# Shaping an antibody against a HicA family toxin

Our target is a type II toxin-antitoxin system HicA family toxin from the TACK group, possibly just one domain of it: MPRITPIDPYKLIKLLSKVGFKPIRQRGSHVILINEEGTRIVVPVHPGKKLKPGLIRIIITEAGLTREKYFRLLEKDC

Our starting binder is an antibody Fv: VH: QITLKESGPTLVKPTQTLTLTCTVSGFSLSKTSINWIRQPPGKALEWLGVIFSKNVKLYNAAFMSRLTITKDNSKNQVVLTMNNMDPVDTATYYCARPGPENGINEFAYWGQGTLVTVSS VL: DIQMTQSPSSLSASVGDRVTITCKASQDIFLFLAWYQQKPGKAPKLLIYDAKKRATGVPDRFSGSGYGTDFTFTISSLQPEDIATYFCQQSFFTGSTFGQGTKLEIK

Predicted structure:
Amino acid sequence: MPRITPIDPYKLIKLLSKVGFKPIRQRGSHVILINEEGTRIVVPVHPGKKLKPGLIRIIITEAGLTREKYFRLLEKDC
Amino acid sequence: QITLKESGPTLVKPTQTLTLTCTVSGFSLSKTSINWIRQPPGKALEWLGVIFSKNVKLYNAAFMSRLTITKDNSKNQVVLTMNNMDPVDTATYYCARPGPENGINEFAYWGQGTLVTVSS
Amino acid sequence: DIQMTQSPSSLSASVGDRVTITCKASQDIFLFLAWYQQKPGKAPKLLIYDAKKRATGVPDRFSGSGYGTDFTFTISSLQPEDIATYFCQQSFFTGSTFGQGTKLEIK
């Protein structure tokens, strides 16, 4: 399985929306997302900065995604 | 074929409660969200609220105190209830859903809309 | 709330003309902007999502561009059937907001 690399925050947010997490508000640099079951996660968004692999791993785990599913969703983003 | 259709009264008196039903076909309410959006005559669209597939609800803060969205899974229906109607609430009311492969919150499928007039 | 400001509010052009409509968001919405066509008495029709992607069945003459706060919608060669109101929508946050619309008329 490939390594997680840095990604633009909007790309991660779009990926999370495919598993039901929608942005509902932003507080400072933090975009708050909620899914169909009411689970909340936070994605930091700083201008011009990509998310680092360690943080991506935490966020996708909180979203209930495996690394395998994460990479599968990245491939489907056409 | 994906369809949505709004139904309910076309005339409501001030202070009355509006109940509109969105009847869907061609997809499962357990797998997508339904949004209610209205358009006052000659004005911009206004988002009212959403019910997600697992019954989580979000409402526009301007309408939150008088707005309820519910779902009847056995009838493929989503119901909008809006209390204390006022002439300014006169609008065409739509239900809409996102496409399965579109972006985050754009609406690929719309009902035909129903005009609700609030007048004495 | 994110405010969406469209320009112009109305526009008159001839068949074959290139038509351009702009939309400005009050804050960064990245590429999450949609464009709709609405004909009188009809529901809106999604034309463009993710700033530049055409929805299924939308003719090639319709295009979009932009990122961040400034977005452009273009009809490359105006056709008679394109008489409509066109409006943008920020599609980033749930609780979407819509532009006030641009009424397009053909001479």
């Amino acid at each position: 399985m490939p390594r997680i690399t840095p990604i633009d925050p909007y790309k991660l947010i779009k990926l999370l929306s495919k598993v039901g997490f929608k942005p509902i508000r932003q507080r400072g640099s933090h975009v708050i997302l909620i899914n169909e079951e009411g689970t909340r996660i936070v994605v930091p968004v700083h201008p011009g900065k990509k998310l680092k692999p360690g943080l991506i791993r935490i966020i996708i785990t909180e979203a209930g995604l495996t690394r395998e599913k994460y990479f599968r969703l990245l491939e489907k983003d056409c | 074929q994906i369809t949505l259709k709004e139904s309910g009264p076309t005339l409501v008196k001030p202070t009355q409660t509006l109940t509109l039903t969105c009847t869907v076909s061609g997809f499962s309410l357990s797998k997508t969200s339904i949004n209610w959006i209205r358009q006052p005559p000659g004005k911009a669209l206004e988002w009212l609220g959403v019910i997600f597939s697992k019954n989580v609800k979000l409402y526009n803060a301007a309408f939150m105190s008088r707005l309820t969205i519910t779902k009847d899974n056995s009838k493929n229906q989503v119901v909008l209830t809006m209390n204390n109607m006022d002439p300014v609430d006169t609008a065409t009311y739509y239900c809409a859903r996102p496409g399965p492969e579109n972006g985050i919150n754009e609406f690929a499928y719309w009902g035909q809309g129903t005009l609700v007039t609030v007048s004495s | 709330d994110i405010q969406m400001t469209q320009s112009p509010s109305s526009l008159s052009a001839s068949v074959g003309d290139r038509v351009t409509i702009t939309c400005k968001a009050s804050q960064d919405i990245f590429l999450f902007l949609a464009w709709y066509q609405q004909k009188p008495g009809k529901a809106p029709k999604l034309l463009i999502y993710d700033a530049k992607k055409r929805a299924t069945g939308v003719p090639d003459r319709f295009s979009g561009s932009g990122y961040g706060t400034d977005f452009t919608f273009t009809i490359s060669s105006l056709q008679p059937e394109d008489i409509a109101t066109y409006f943008c929508q920020q599609s980033f946050f749930t609780g979407s907001t819509f532009g006030q619309g641009t009424k397009l008329e053909i001479k």

Everything we will discuss, structures and binding effects alike, comes from computation rather than experiment. Numbering runs sequentially along each chain. Antibody residues carry the label VH or VL, and unlabelled residues belong to the toxin.

Let's walk across the site. On a toxin helix, Y10 is surrounded by VL F30, VL L31, VL F32 and VL Y67, while K14 forms a salt bridge with VL D50. Next comes a strand, K22 through Q26, which meets VL F92, VL F93 and VL T94 of CDR-L3. Finally, an acidic loop bearing E36 and E37 rests against CDR-H2. Each step alters the best design so far and is compared with it.

## VH S53N + VL F92W + VL T94M

We begin with VH S53N + VL F92W + VL T94M, and the model finds this design far less likely to bind. Originally, VH S53 grazes E36, VL F92 lies against I13, P23 and V31, and VL T94 hydrogen-bonds to the backbone of P23. The variant cannot be placed reliably on the toxin. All three side chains grow, so crowding is plausible, but we cannot single one out. We keep the starting design.

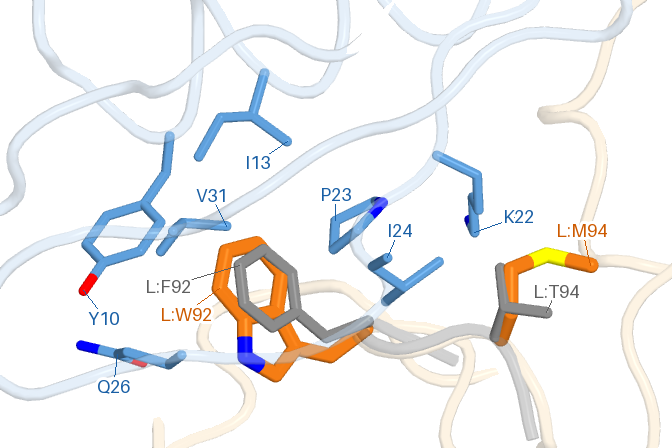
VL F92W + VL T94M appear with old side chains in gray and new ones in orange, beside toxin Y10, I13, K22, P23, I24, Q26 and V31 in blue. In every panel, a dashed line is a polar contact in that particular model; the text follows the consensus of the predictions, so the two can differ.

## VH K54R

VH K54R, in CDR-H2, is predicted to be severely damaging. The lysine rests against E36 and E37, whereas arginine leaves us without a trustworthy complex. Both are positive, so a charge that complements the acidic loop is apparently not enough. The lysine stays.

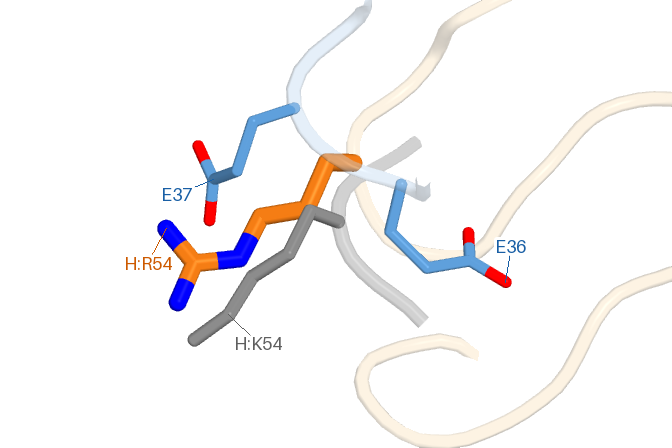
VH K54R is shown beside toxin E36 and E37.

## VH S53L

With VH S53L, we expect a much weaker binder. The serine only brushes E36, and with leucine the antibody's position becomes uncertain. A larger residue may disturb CDR-H2 in this particular design, though so faint a contact explains little. We leave the change behind.

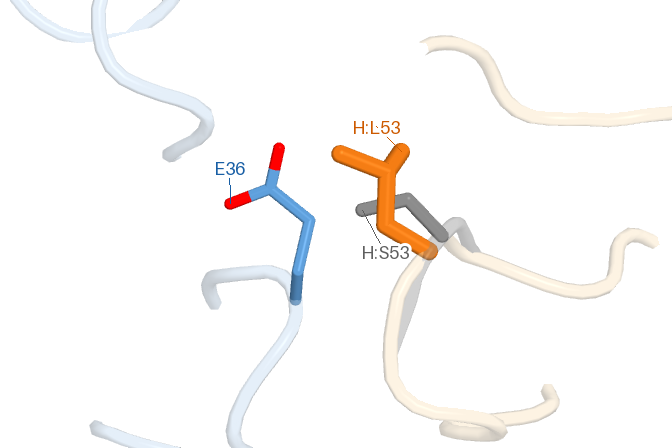
VH S53L is overlaid on the earlier design's pose, near toxin E36.

## VH G103N

In CDR-H3, VH G103N makes binding far less likely, by the model. Glycine sits just within reach of K14 and S17 on the helix, and the asparagine variant finds no convincing fit. Perhaps there is no room for a side chain, or the loop needs backbone angles that glycine adopts easily. We retain glycine.

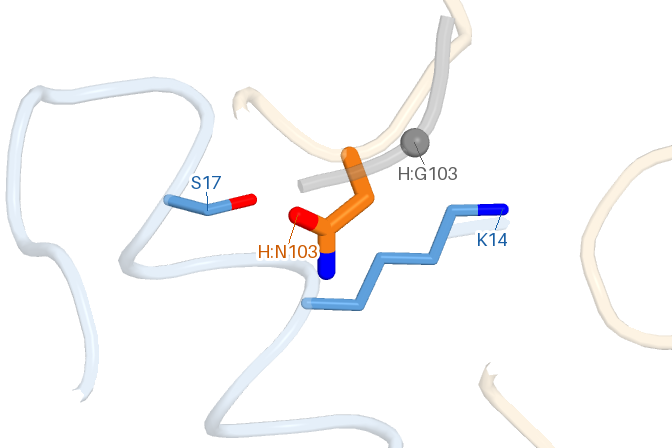
VH G103N appears with toxin K14 and S17.

## VH F52V

VH F52V is also expected to give a much weaker binder. The phenylalanine, in CDR-H2, leans on E36; for valine we have no dependable contacts to read. A short, branched side chain probably cannot cover the surface that the ring does, and the ring stays.

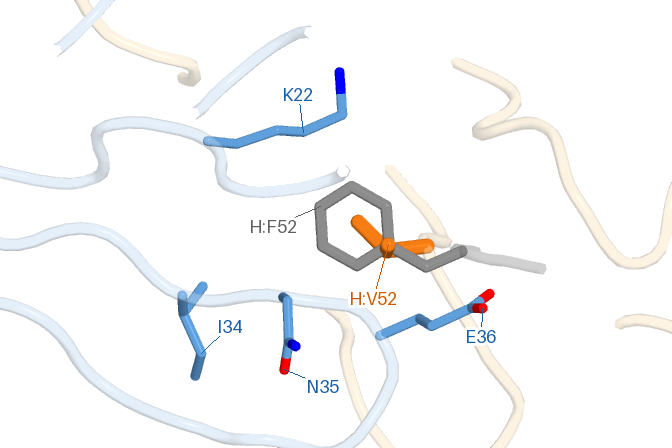
VH F52V is drawn with toxin K22, I34, N35 and E36.

## VL F93R

The prediction for VL F93R is heavy damage. The phenylalanine spans P23, I24, R25 and Q26 along the strand, and with arginine no clear binding arrangement emerges. Losing a flat, nonpolar face could be responsible, as could bringing positive charge near R25. We still hold the starting design.

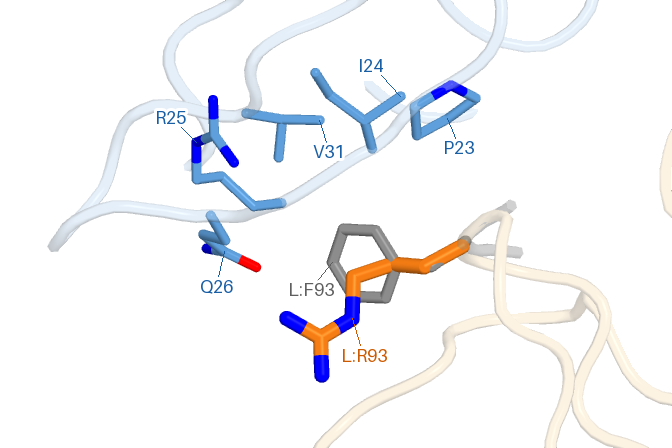
VL F93R is superimposed on the earlier design's pose, alongside toxin P23, I24, R25, Q26 and V31.

## VH V56H

VH V56H is predicted to be tolerated, with essentially no effect. At this CDR-H2 position, valine touches E36 and E37, while histidine touches I34, E37 and G38. That looks like an even trade, and we continue with valine.

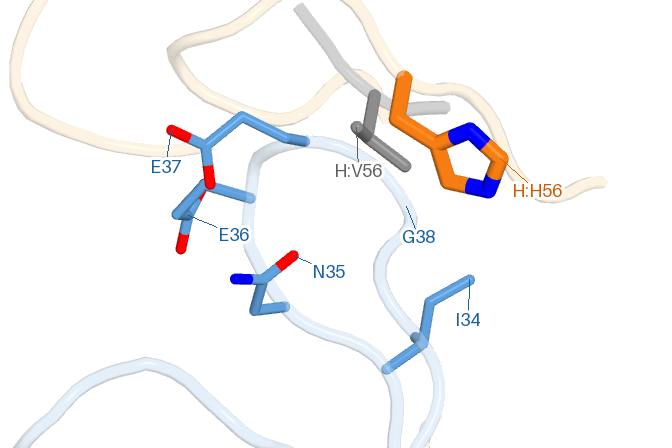
VH V56H is shown among toxin I34, N35, E36, E37 and G38.

## VL T94V

With VL T94V, the modelled interface improves. Threonine bonds to the backbone of P23 through both its own backbone and its hydroxyl. Valine keeps the backbone bond, gives up the other, and settles against K22 and I24.

Notice that the shape hardly changes: a methyl replaces a hydroxyl. This spot, between an isoleucine and the carbon chain of a lysine, seems to reward nonpolar contact more than that hydrogen bond. This becomes the best design so far.

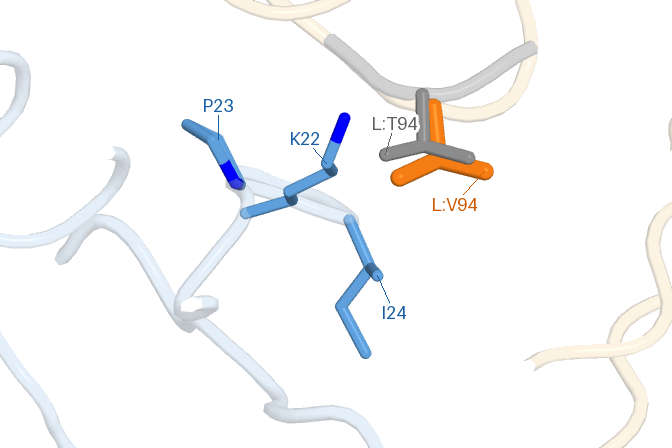
VL T94V appears beside toxin K22, P23 and I24.

## VH F52Y + VH N105H + VL F93W

When we add VH F52Y + VH N105H + VL F93W, the modelled interface deteriorates sharply. VH Y52 keeps the old ring's contacts with I34 and E36 and adds N35. In CDR-H3, VH N105 scarcely reaches K22, whereas histidine lies against G20 and K22 and hydrogen-bonds to the backbone of S17. VL W93 holds P23 through R25 but loses Q26.

The antibody also shifts, rearranging the hydrogen bonds to E36 and separating VH K54 from that residue. So new contacts need not add up to a better prediction. This step alone cannot apportion the blame, and we keep none of it.

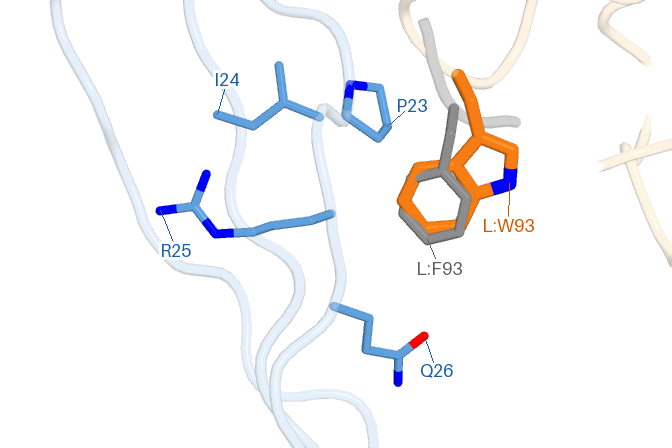
VL F93W, from the combined variant, is drawn with toxin P23, I24, R25 and Q26.

## VL F93W

On its own, VL F93W is predicted to be highly damaging. Again tryptophan retains P23, I24 and R25 and lets go of Q26. Farther away, VH V56 parts from E37, and backbone hydrogen bonds vanish between VH N102 and K14 and between VH I104 and K22. The larger ring may unsettle how the other loops sit, which could account for much of the previous result. Phenylalanine remains.

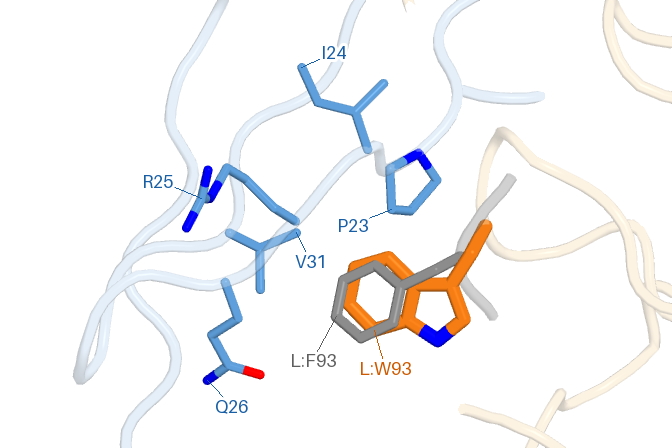
VL F93W is shown against toxin P23, I24, R25, Q26 and V31.

## VH K54V

VH K54V is expected to make a weaker binder. Lysine reaches both E36 and E37, but valine reaches only E36. Shortening the side chain and removing its positive charge probably both cost something beside an acidic loop. Having now tried arginine and valine, we stay with lysine.

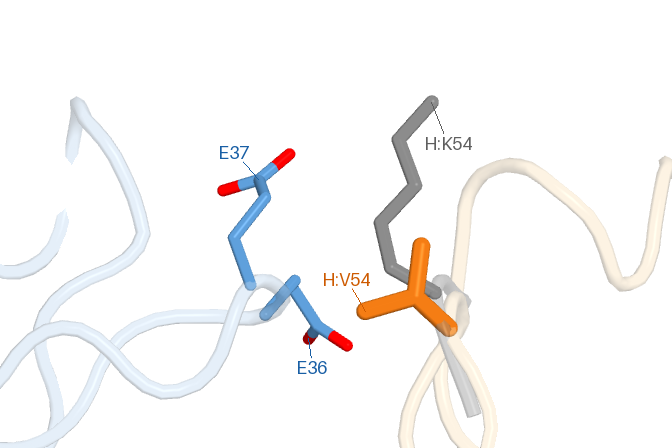
VH K54V sits next to toxin E36 and E37.

## VL F30W

In CDR-L1, VL F30W leaves the modelled interface about as good as before. Either ring contacts Y10 and V45. This position apparently has room for tryptophan, but the extra bulk finds no new partner, and we do not carry it forward.

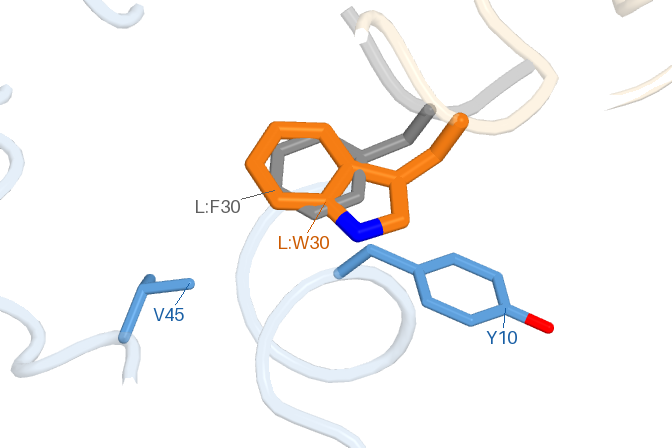
VL F30W appears with toxin Y10 and V45.

## VL L31I

Next door, VL L31I is predicted to be advantageous. Leucine and isoleucine both rest on Y10, and elsewhere a backbone hydrogen bond between VH S53 and E36 is lost, so the contacts do not explain the gain. Branching closer to the backbone might steady CDR-L1, but that is conjecture. The change joins VL T94V in the best design so far.

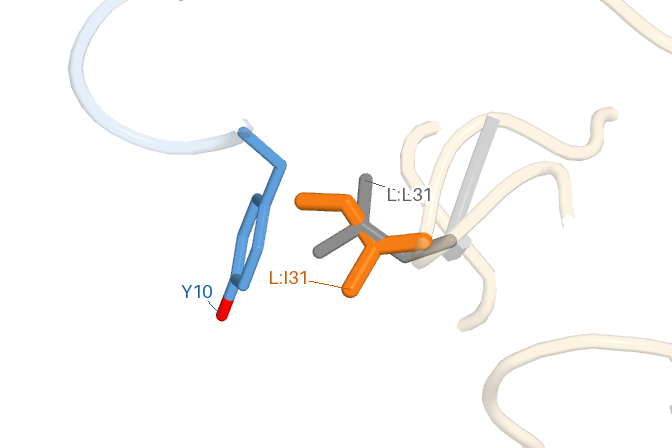
VL L31I is shown beside toxin Y10.

## VH S53L + VH V56M + VH N102S

By the model, VH S53L + VH V56M + VH N102S makes the antibody about as likely to bind as before. VH L53 turns a glancing contact with E36 into a backbone hydrogen bond. VH M56 exchanges E37 for N35, keeps E36 and gains a backbone bond to it, as do VH K54 and VH N55. Neither residue at VH 102, in CDR-H3, holds a steady contact.

Meanwhile VH F52 gains K22, but VH K54 loses its packing against E37, VH I104 its bond to K22, and VL V94 its contact with I24. Gains and losses may cancel, and we adopt none of these changes. Remember, though, how damaging VH S53L is predicted to be in the starting design: its effect evidently depends on the surrounding sequence.

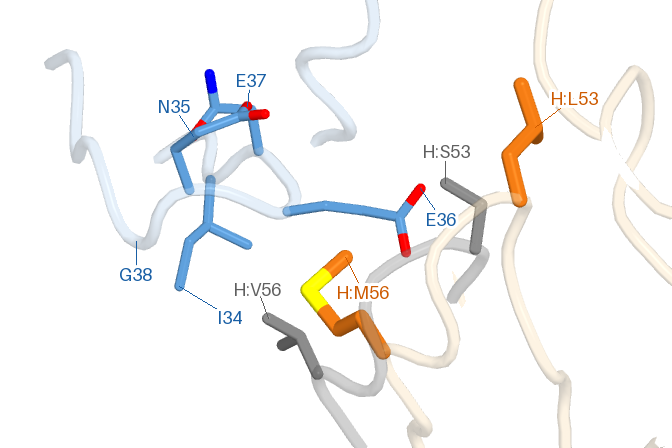
VH S53L + VH V56M are drawn with toxin I34 through G38.

## VH V56M + VH P98E + VL F92L

VH V56M + VH P98E + VL F92L gives what we expect to be a stronger binder. Where valine touches E36 and E37, VH M56 again lies along N35 and E36, with a backbone hydrogen bond to E36. VH S53 and VH K54 also gain backbone bonds to that glutamate, and VH F52 picks up K22. VH 98, in CDR-H3, has no lasting toxin contact before or after. VL L92 keeps P23 but gives up I13 and V31, and the previous step's losses at VH K54, VH I104 and VL V94 recur.

The shared pattern suggests that methionine reorganizes the grip on E36. Yet it is never tested alone, and its other combination brings no predicted gain, so the credit belongs to the group. We carry all three changes forward.

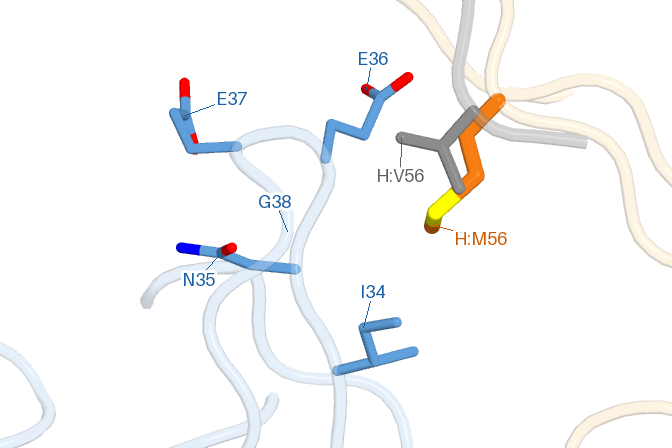
VH V56M appears alongside toxin I34, N35, E36, E37 and G38.

## VH F52Y

VH F52Y is predicted to be tolerated, without a clear benefit. Both rings contact K22 and E36, while VH M56 now also reaches K22 and VL F93 reaches V31. Set beside the valine result, this suggests that the ring matters and the hydroxyl adds little. We keep phenylalanine.

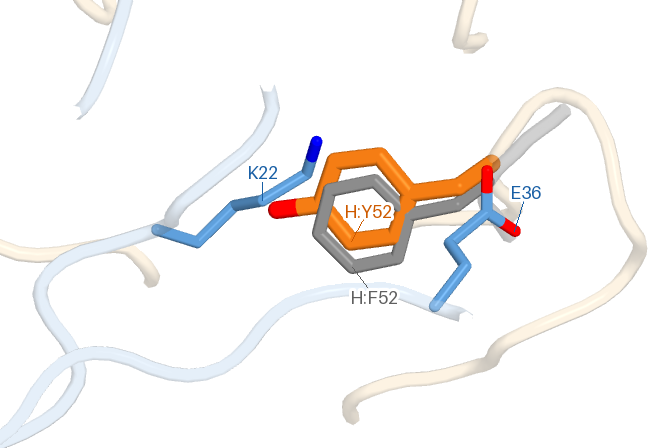
VH F52Y is shown with toxin K22 and E36.

## VH V56M + VH P98E + VL L31I + VL F92L + VL T94V

Together these changes give our best design overall, which the model places with confidence and finds far more likely to bind than the starting antibody: VH: QITLKESGPTLVKPTQTLTLTCTVSGFSLSKTSINWIRQPPGKALEWLGVIFSKNMKLYNAAFMSRLTITKDNSKNQVVLTMNNMDPVDTATYYCAREGPENGINEFAYWGQGTLVTVSS VL: DIQMTQSPSSLSASVGDRVTITCKASQDIFIFLAWYQQKPGKAPKLLIYDAKKRATGVPDRFSGSGYGTDFTFTISSLQPEDIATYFCQQSLFVGSTFGQGTKLEIK

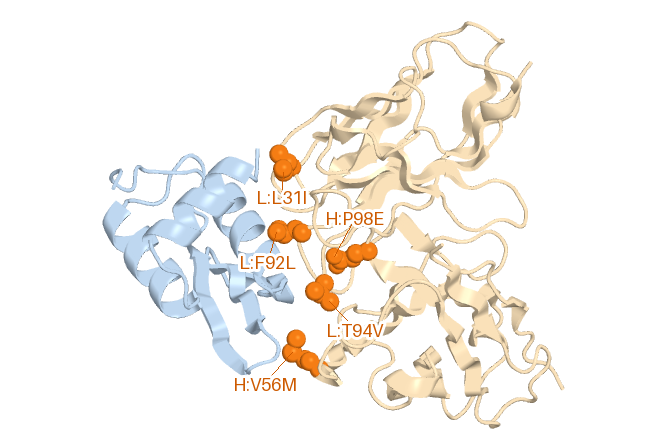
The whole final complex shows the toxin in pale blue and the antibody in pale orange, with side chains that differ from the start as orange spheres.

So what does this toxin want from a binder? On the helix, the predictions favor a nonpolar cluster around Y10: an aromatic ring at VL 30 and isoleucine at VL 31. VL F32, VL Y67 and the salt bridge from VL D50 to K14 persist, though no step tests them. Nearby, glycine is strongly preferred to asparagine at VH 103.

Along the strand, they favor phenylalanine at VL 93, where arginine and tryptophan are both best avoided, and a compact, nonpolar valine at VL 94 that preserves the backbone bond to P23. Leucine serves at VL 92, at least in combination.

At the acidic loop, they favor a ring at VH 52, lysine rather than arginine or valine at VH 54, and a CDR-H2 backbone that hydrogen-bonds to E36, an arrangement seen with methionine at VH 56. Across the site, avoid relying on extra bulk or matching charge alone, because the predictions favor side chains whose shape suits the spot.